Fitting a nanobody to the chaperone NapD

How does a binder cover a patch of greasy side chains while accommodating the polar groups among them? That was the problem posed by the chaperone NapD from Desulfovibrionaceae. Its strands presented isoleucine, leucine, valine and aromatic rings alongside serine, threonine and glutamate, and a helix added a lysine. Every structure and binding outcome here came from prediction rather than experiment.

The target sequence was: MAIASFIIHTTRQDLAGVKASLSQRRDATILPWESPPCLVAVIERPSKELERVEREFKATPGVLSVATAYLNIEDELGGEGAK

The starting nanobody was: QVQLVESGGGLVQAGGSLRLSCAASGYTSSLSIMGWYRQAPGKERELVAGIILKYGLAYYADSVKGRFTISRDNAKNTVYLQMNSLKPEDTAVYYCAALEAGSVDWSYWGQGTQVTVSS

The predicted pose of the binder on its target:
């Protein structure tokens, strides 16, 4: 499992709708930020799925852009002496 | 049900430091995020810092980055706001807030603690 955070930019008009949509996800913790109008979405999923999750965020009505703000894949590093 | 109790506010000189505490009690295992808002007279309230309790990941308003640090003590169900290099413009009532997992809005609020920074 990887832990990733995304900064999701929207408009003041759309913030409430985007927040409601993303808060329905069981794999996401959503920190709403009112000024500027954006959301921090924290996701815990296998790293191979994160590109799909980003596409889902970008396709959400009201979302203007999505940027990765944090990525931790330490739990997915395998093998002896992984670091 | 969760109760939030803030402490640590007061009067401080510019350049000084204060540490705010917010102790959560009740059914705190349902909380996903805790954070600090502030509201100065004549201004909109603003989120100053938030922490994702499960991961300990912290996020800050641009106006306080590098000066303020939010942290948690899991054993005490308490979050802290360390405020360094304080400026007169940091003068405000500071509110602790908590978000329940699955909620779209902040679920619980403290009563607020006054921070006054003199020049």
């Amino acid at each position: 499992m990887a832990i990733a955070s995304f900064i999701i930019h929207t408009t003041r008009q759309d913030l409430a709708g985007v927040k409601a949509s993303l808060s329905q996800r069981r794999d996401a913790t959503i920190l709403p930020w009112e000024s500027p109008p954006c959301l921090v979405a924290v996701i815990e999923r296998p790293s191979k799925e994160l590109e799909r999750v980003e596409r889902e965020f970008k396709a959400t009505p009201g979302v203007l852009s999505v940027a990765t703000a944090y990525l931790n894949i330490e739990d997915e590093l395998g093998g002896e002496g992984a670091k | 049900q969760v109760q939030l109790v803030e402490s640590g506010g007061g009067l401080v000189q510019a350049g000084g430091s204060l540490r705010l505490s917010c102790a959560a009690s009740g059914y705190t295992s349902s909380l996903s995020i805790m954070g600090w808002y502030r509201q100065a007279p004549g201004k909109e309230r603003e989120l100053v810092a938030g922490i994702i309790l499960k991961y300990g990941l912290a996020y800050y308003a641009d106006s306080v980055k590098g000066r303020f640090t939010i942290s948690r003590d899991n054993a005490k169900n308490t979050v802290y706001l360390q405020m360094n290099s304080l400026k007169p413009e940091d003068t405000a009532v500071y509110y602790c807030a908590a978000l329940e997992a699955g909620s779209v809005d902040w679920s619980y609020w403290g009563q607020g603690t006054q921070v006054t920074v003199s020049s």

Residues were numbered sequentially along each chain, not by an antibody scheme. In the starting model, the binder's CDR2 lay across the target's strands, with K54 paired to target E44. Binder I33 in CDR1 and W106 in CDR3 met target L31, framework L47 met target W33, and CDR3 also reached the helix at target K19. Each mutant carried one substitution and was compared with the baseline, meaning the best design so far.

Mutant 1. In our computational screen, G50V was predicted to weaken binding. This CDR2 glycine only grazed target L31, and with valine the binder could not be placed reliably. The position may have lacked room for a branched side chain.

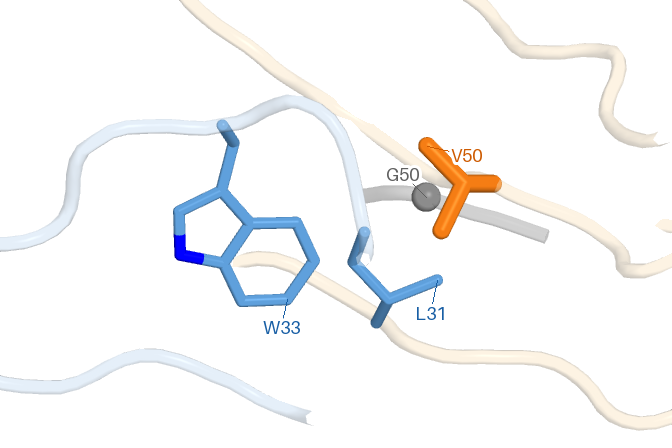
G50V near target L31 and W33, with the old residue in gray, the new one in orange and the target's residues in blue. The close-ups each come from a single predicted structure, whose polar contacts are dashed; a bond that most other predictions lack is treated as absent in the text.

Mutant 2. So, D105S versus the baseline: the two were predicted to bind about equally. The CDR3 aspartate had formed a salt bridge with target K19, whereas serine found no lasting partner. Binder V104 now rested against that lysine, which may have offset the loss. Aspartate stayed in the baseline.

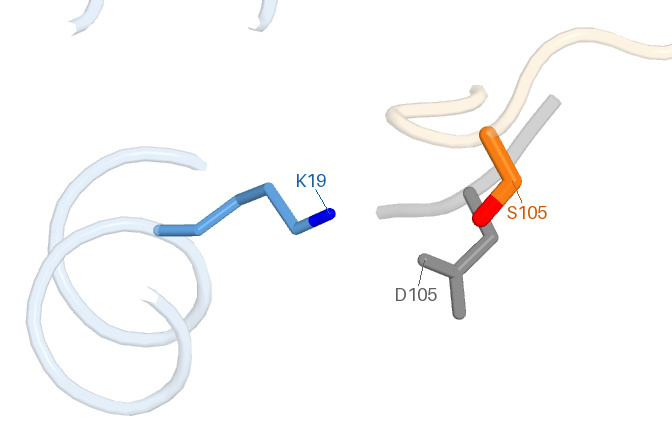
D105S beside target K19.

Mutant 3. When Y55N was applied to the binder, predicted binding went down sharply. The CDR2 tyrosine had covered target I3, V42 and E44 and hydrogen-bonded to E44. The mutant gave no trustworthy arrangement to inspect, but asparagine was probably too short and polar to replace a ring spanning that part of the sheet.

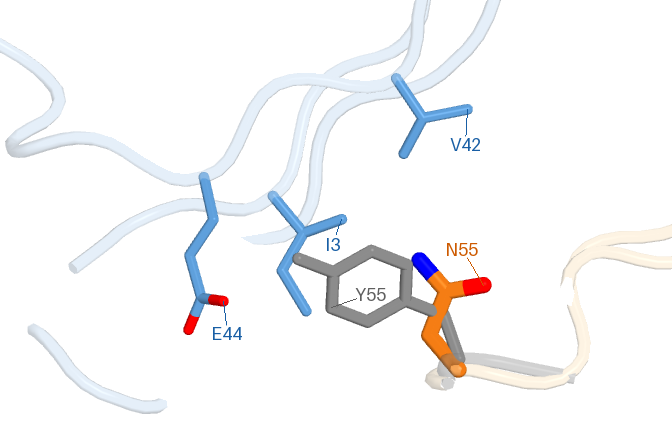
Y55N laid onto the earlier design's pose, with target I3, V42 and E44.

Mutant 4. The predicted change in binding for Y59L was a decrease. This CDR2 tyrosine had hydrogen-bonded to target S5 while leaning on L31 and V40. Leucine kept only V40, and a new contact between binder L47 and target L31 apparently did not make up for the missing ring and hydroxyl.

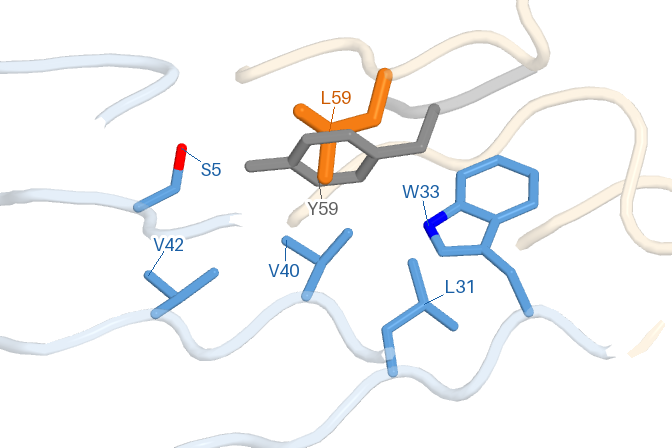
Y59L among target S5, L31, W33, V40 and V42.

Mutant 5. In our calculations, W106V was predicted to weaken binding. The CDR3 tryptophan had lain against target L31, while valine held no consistent contact. Elsewhere, binder Y37 gained a hydrogen bond to the backbone of target P32, and binder V104 traded its backbone hydrogen bond to target K19 for packing against K19 and I30. These adjustments seemed a poor exchange for the broad indole surface.

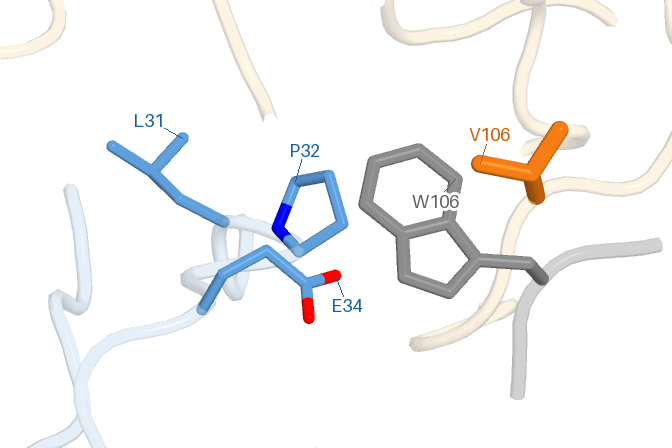
W106V near target L31, P32 and E34.

Mutant 6. Next, L99M versus the baseline: the mutant was predicted to bind tighter. Leucine in CDR3 had merely brushed target I30, but methionine settled against target P32. Its longer, unbranched chain plausibly reached a nonpolar surface that leucine could not. L99M was carried forward.

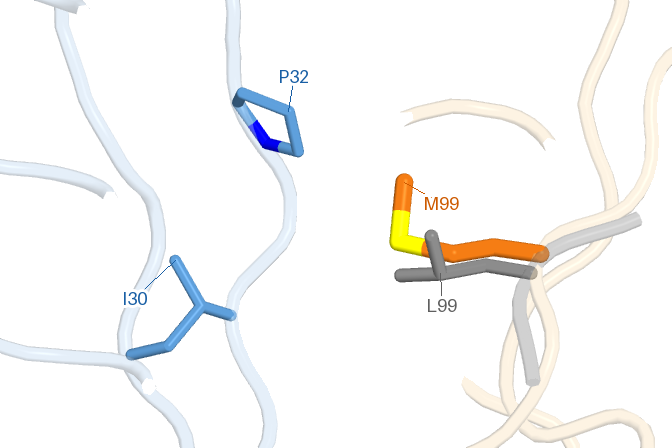
L99M beside target I30 and P32.

Mutant 7. With Y55W applied, computed binding went down. Tryptophan still covered target I3, V42 and E44, but the hydrogen bond to E44 disappeared. Together with the asparagine result, this suggested that the position needed both a ring and a well-placed hydrogen-bond donor.

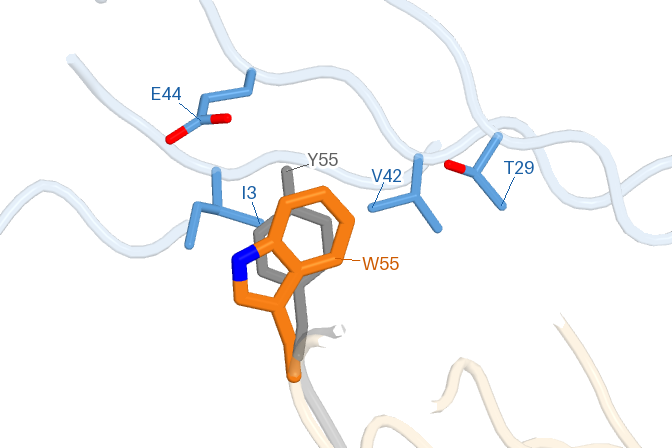
Y55W among target I3, T29, V42 and E44.

Mutant 8. For G50W, the predicted change in binding was a large decrease. Where glycine had skimmed target L31, tryptophan left the complex without a dependable model. Valine had hurt and this bulkier residue hurt more, consistent with a tight space between CDR2 and the target.

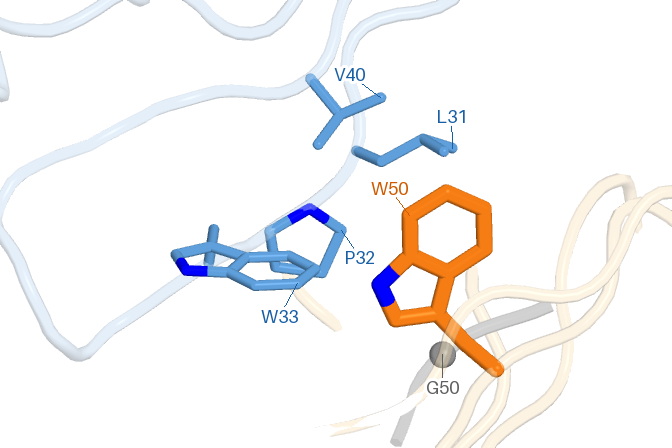
G50W near target L31, P32, W33 and V40.

Mutant 9. Our screen predicted that L57E would weaken binding greatly. Glutamate kept this CDR2 leucine's contact with target Y70 and added a hydrogen bond to target S5, but the surrounding interface shifted. Binder I52 moved from target T29 to L31, binder W106 left L31 and joined binder I33 on target P32, and binder D105 lost its salt bridge. Placing a charge against a largely nonpolar surface probably cost more than the hydrogen bond returned.

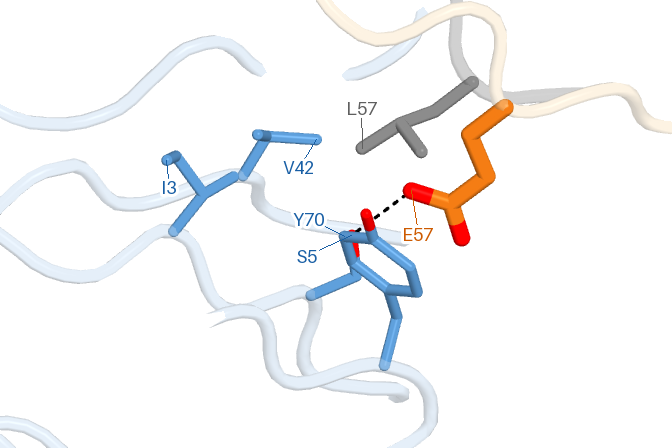
L57E among target I3, S5, V42 and Y70.

Mutant 10. So, I52W against the baseline: the mutant was expected to bind far more weakly. This CDR2 isoleucine had sat on target T29 and V42, and with tryptophan no convincing bound arrangement emerged. The fused rings may have been too large or awkwardly shaped for that space.

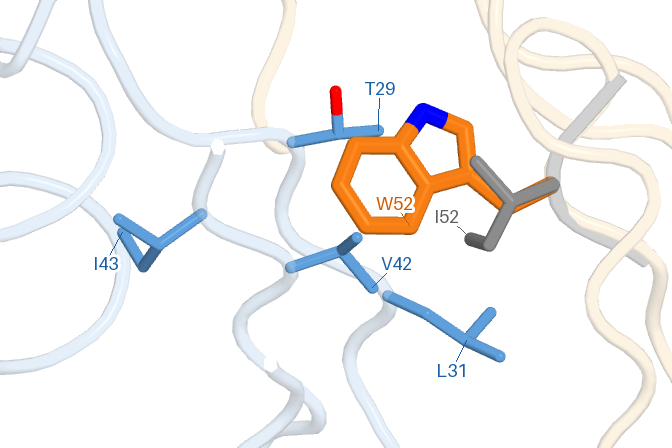
I52W laid onto the earlier design's pose, with target T29, L31, V42 and I43.

Mutant 11. When Y59I was introduced, modelled binding fell. Isoleucine preserved the tyrosine's contacts with target L31, W33 and V40, but lost both packing and hydrogen bonding at target S5. Both aliphatic replacements had now given up that serine, which pointed to the value of tyrosine's reach and hydroxyl.

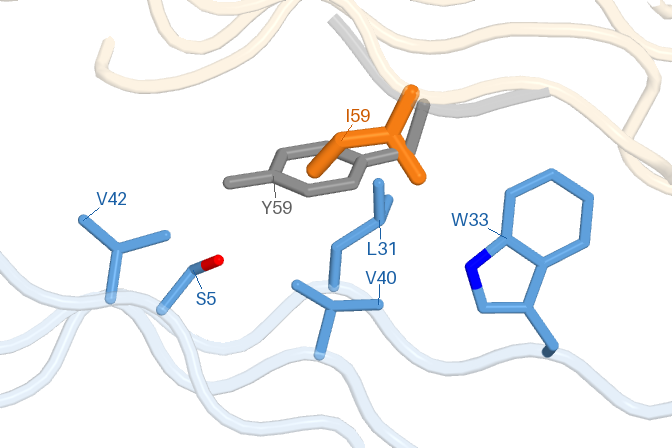
Y59I among target S5, L31, W33, V40 and V42.

Mutant 12. The computed effect of V104F on binding was a decrease. Like valine, phenylalanine lay against target K19 and hydrogen-bonded to it through the backbone, and it also reached target S23. The contacts did not explain the decline, though they showed that touching more of the helix was no guarantee of improvement.

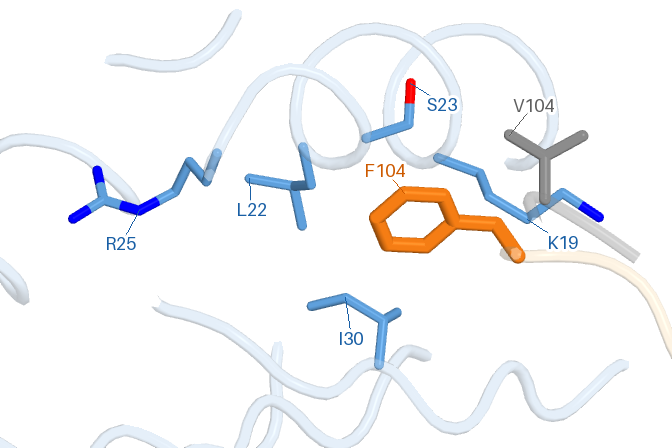
V104F near target K19, L22, S23, R25 and I30.

Mutant 13. In our screen, V104L was predicted to leave binding essentially unchanged. Leucine retained the backbone hydrogen bond to target K19 but lost valine's packing against it. This CDR3 position apparently tolerated a modestly larger aliphatic group better than a ring. The baseline kept valine.

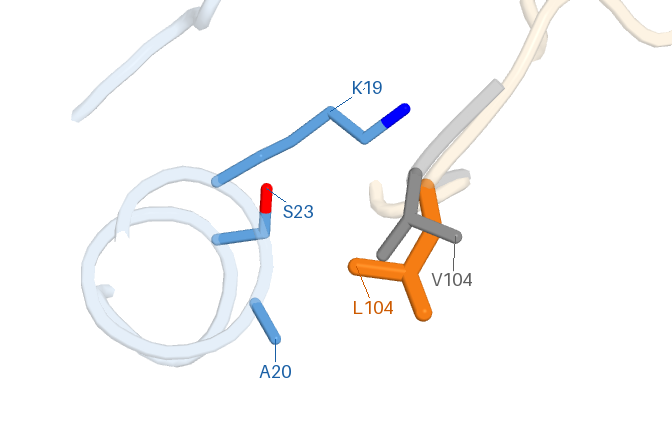
V104L beside target K19, A20 and S23.

Mutant 14. Then, L57K versus the baseline: predicted binding was far weaker. Leucine had rested on target Y70, while the lysine mutant could not be positioned with any certainty. Charges of both signs had now fared badly here, suggesting that this part of the sheet favored a nonpolar partner.

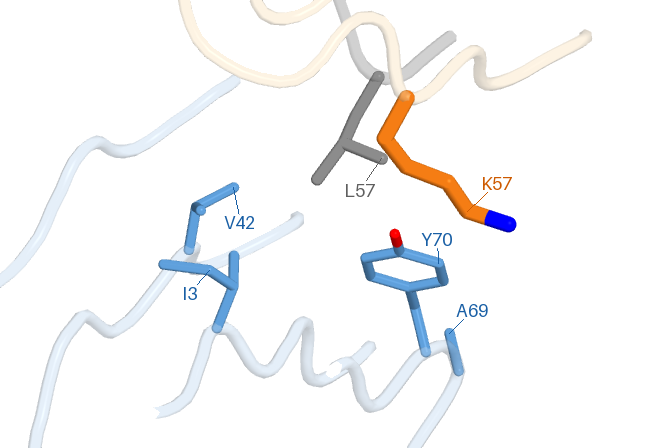
L57K among target I3, V42, A69 and Y70.

Mutant 15. When D105E was applied, predicted binding went up. Both acids formed a salt bridge with target K19, so the contacts alone did not explain the difference. Glutamate's extra methylene may have allowed a better geometry, and a marginal aspartate bridge would also fit the neutral serine result. D105E joined L99M in the baseline.

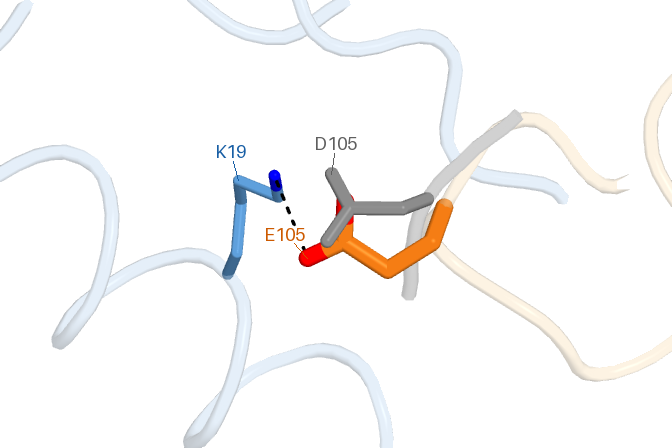
D105E beside target K19.

Mutant 16. The predicted change in binding for I52F was an increase. Phenylalanine kept isoleucine's contacts with target T29 and V42 and extended to L31 and V40. Meanwhile, binder L57 gained target V42, and binder Y59 let go of target L31. A single flat ring seemed to fill a hydrophobic space that isoleucine underfilled and tryptophan overran. I52F was carried forward.

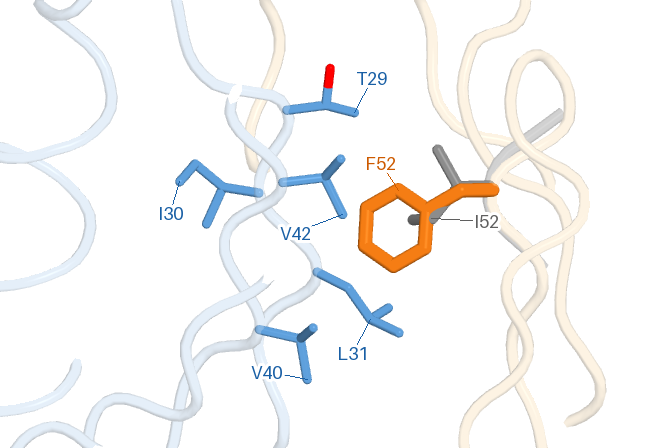
I52F among target T29, I30, L31, V40 and V42.

Mutant 17. In our calculations, I33L was predicted to weaken binding severely. The CDR1 isoleucine had pressed against target T29 and L31, whereas leucine scarcely reached L31, and binder V104 also lost target I30. Because these side chains are isomers, the likely cause was the position of the branch rather than size or hydrophobicity. Isoleucine stayed.

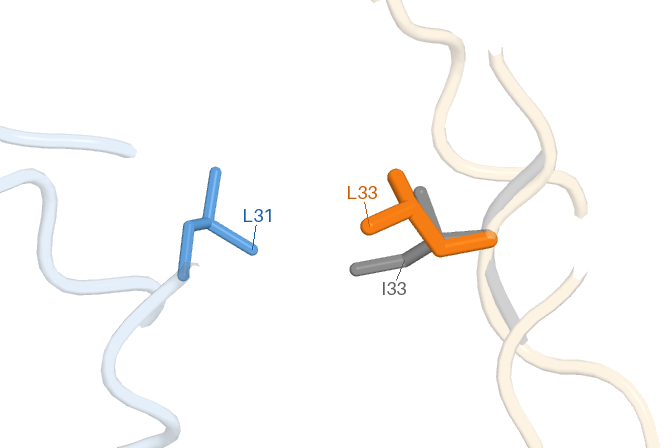
I33L beside target L31, with the old binder laid onto the new pose.

The best design overall combined I52F, L99M and D105E. It was predicted to bind far better than the starting nanobody, and its interface was modelled with confidence.

Its sequence was: QVQLVESGGGLVQAGGSLRLSCAASGYTSSLSIMGWYRQAPGKERELVAGIFLKYGLAYYADSVKGRFTISRDNAKNTVYLQMNSLKPEDTAVYYCAAMEAGSVEWSYWGQGTQVTVSS

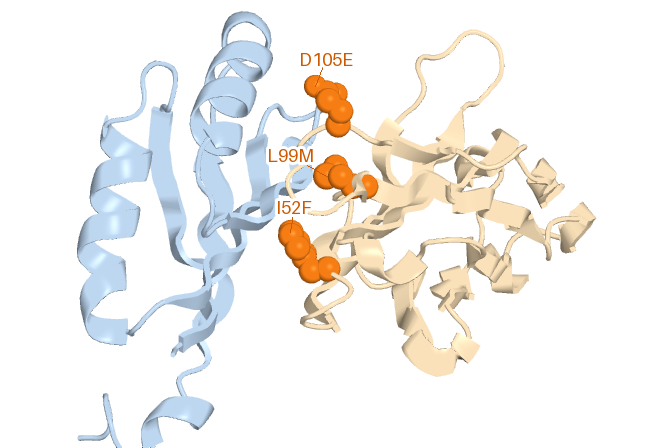
The whole final complex, with the target in pale blue, the binder in pale orange and the side chains changed by I52F, L99M and D105E as orange spheres.

So what did this target want from a binder? The predictions favored a closely fitted hydrophobic cover over its strands. On the binder, that meant beta-branched I33 on target T29 and L31, a single ring at F52, nonpolar L57 against target V42 and Y70, and broad W106 on target L31. Binder Y55 and Y59 suited the mixed chemistry, covering nonpolar surface while hydrogen-bonding to target E44 and S5, respectively. Binder L47 and K54 also contacted the strands but were never varied.

In CDR3, the predictions favored glutamate at 105 opposite target K19, valine or leucine at 104, and methionine at 99, although its contact with target P32 was not evident in the final model. They argued against bulk at binder position 50, charge at 57, tryptophan at 52, phenylalanine at 104, leucine at 33, valine at 106, and giving up the tyrosine at either 55 or 59.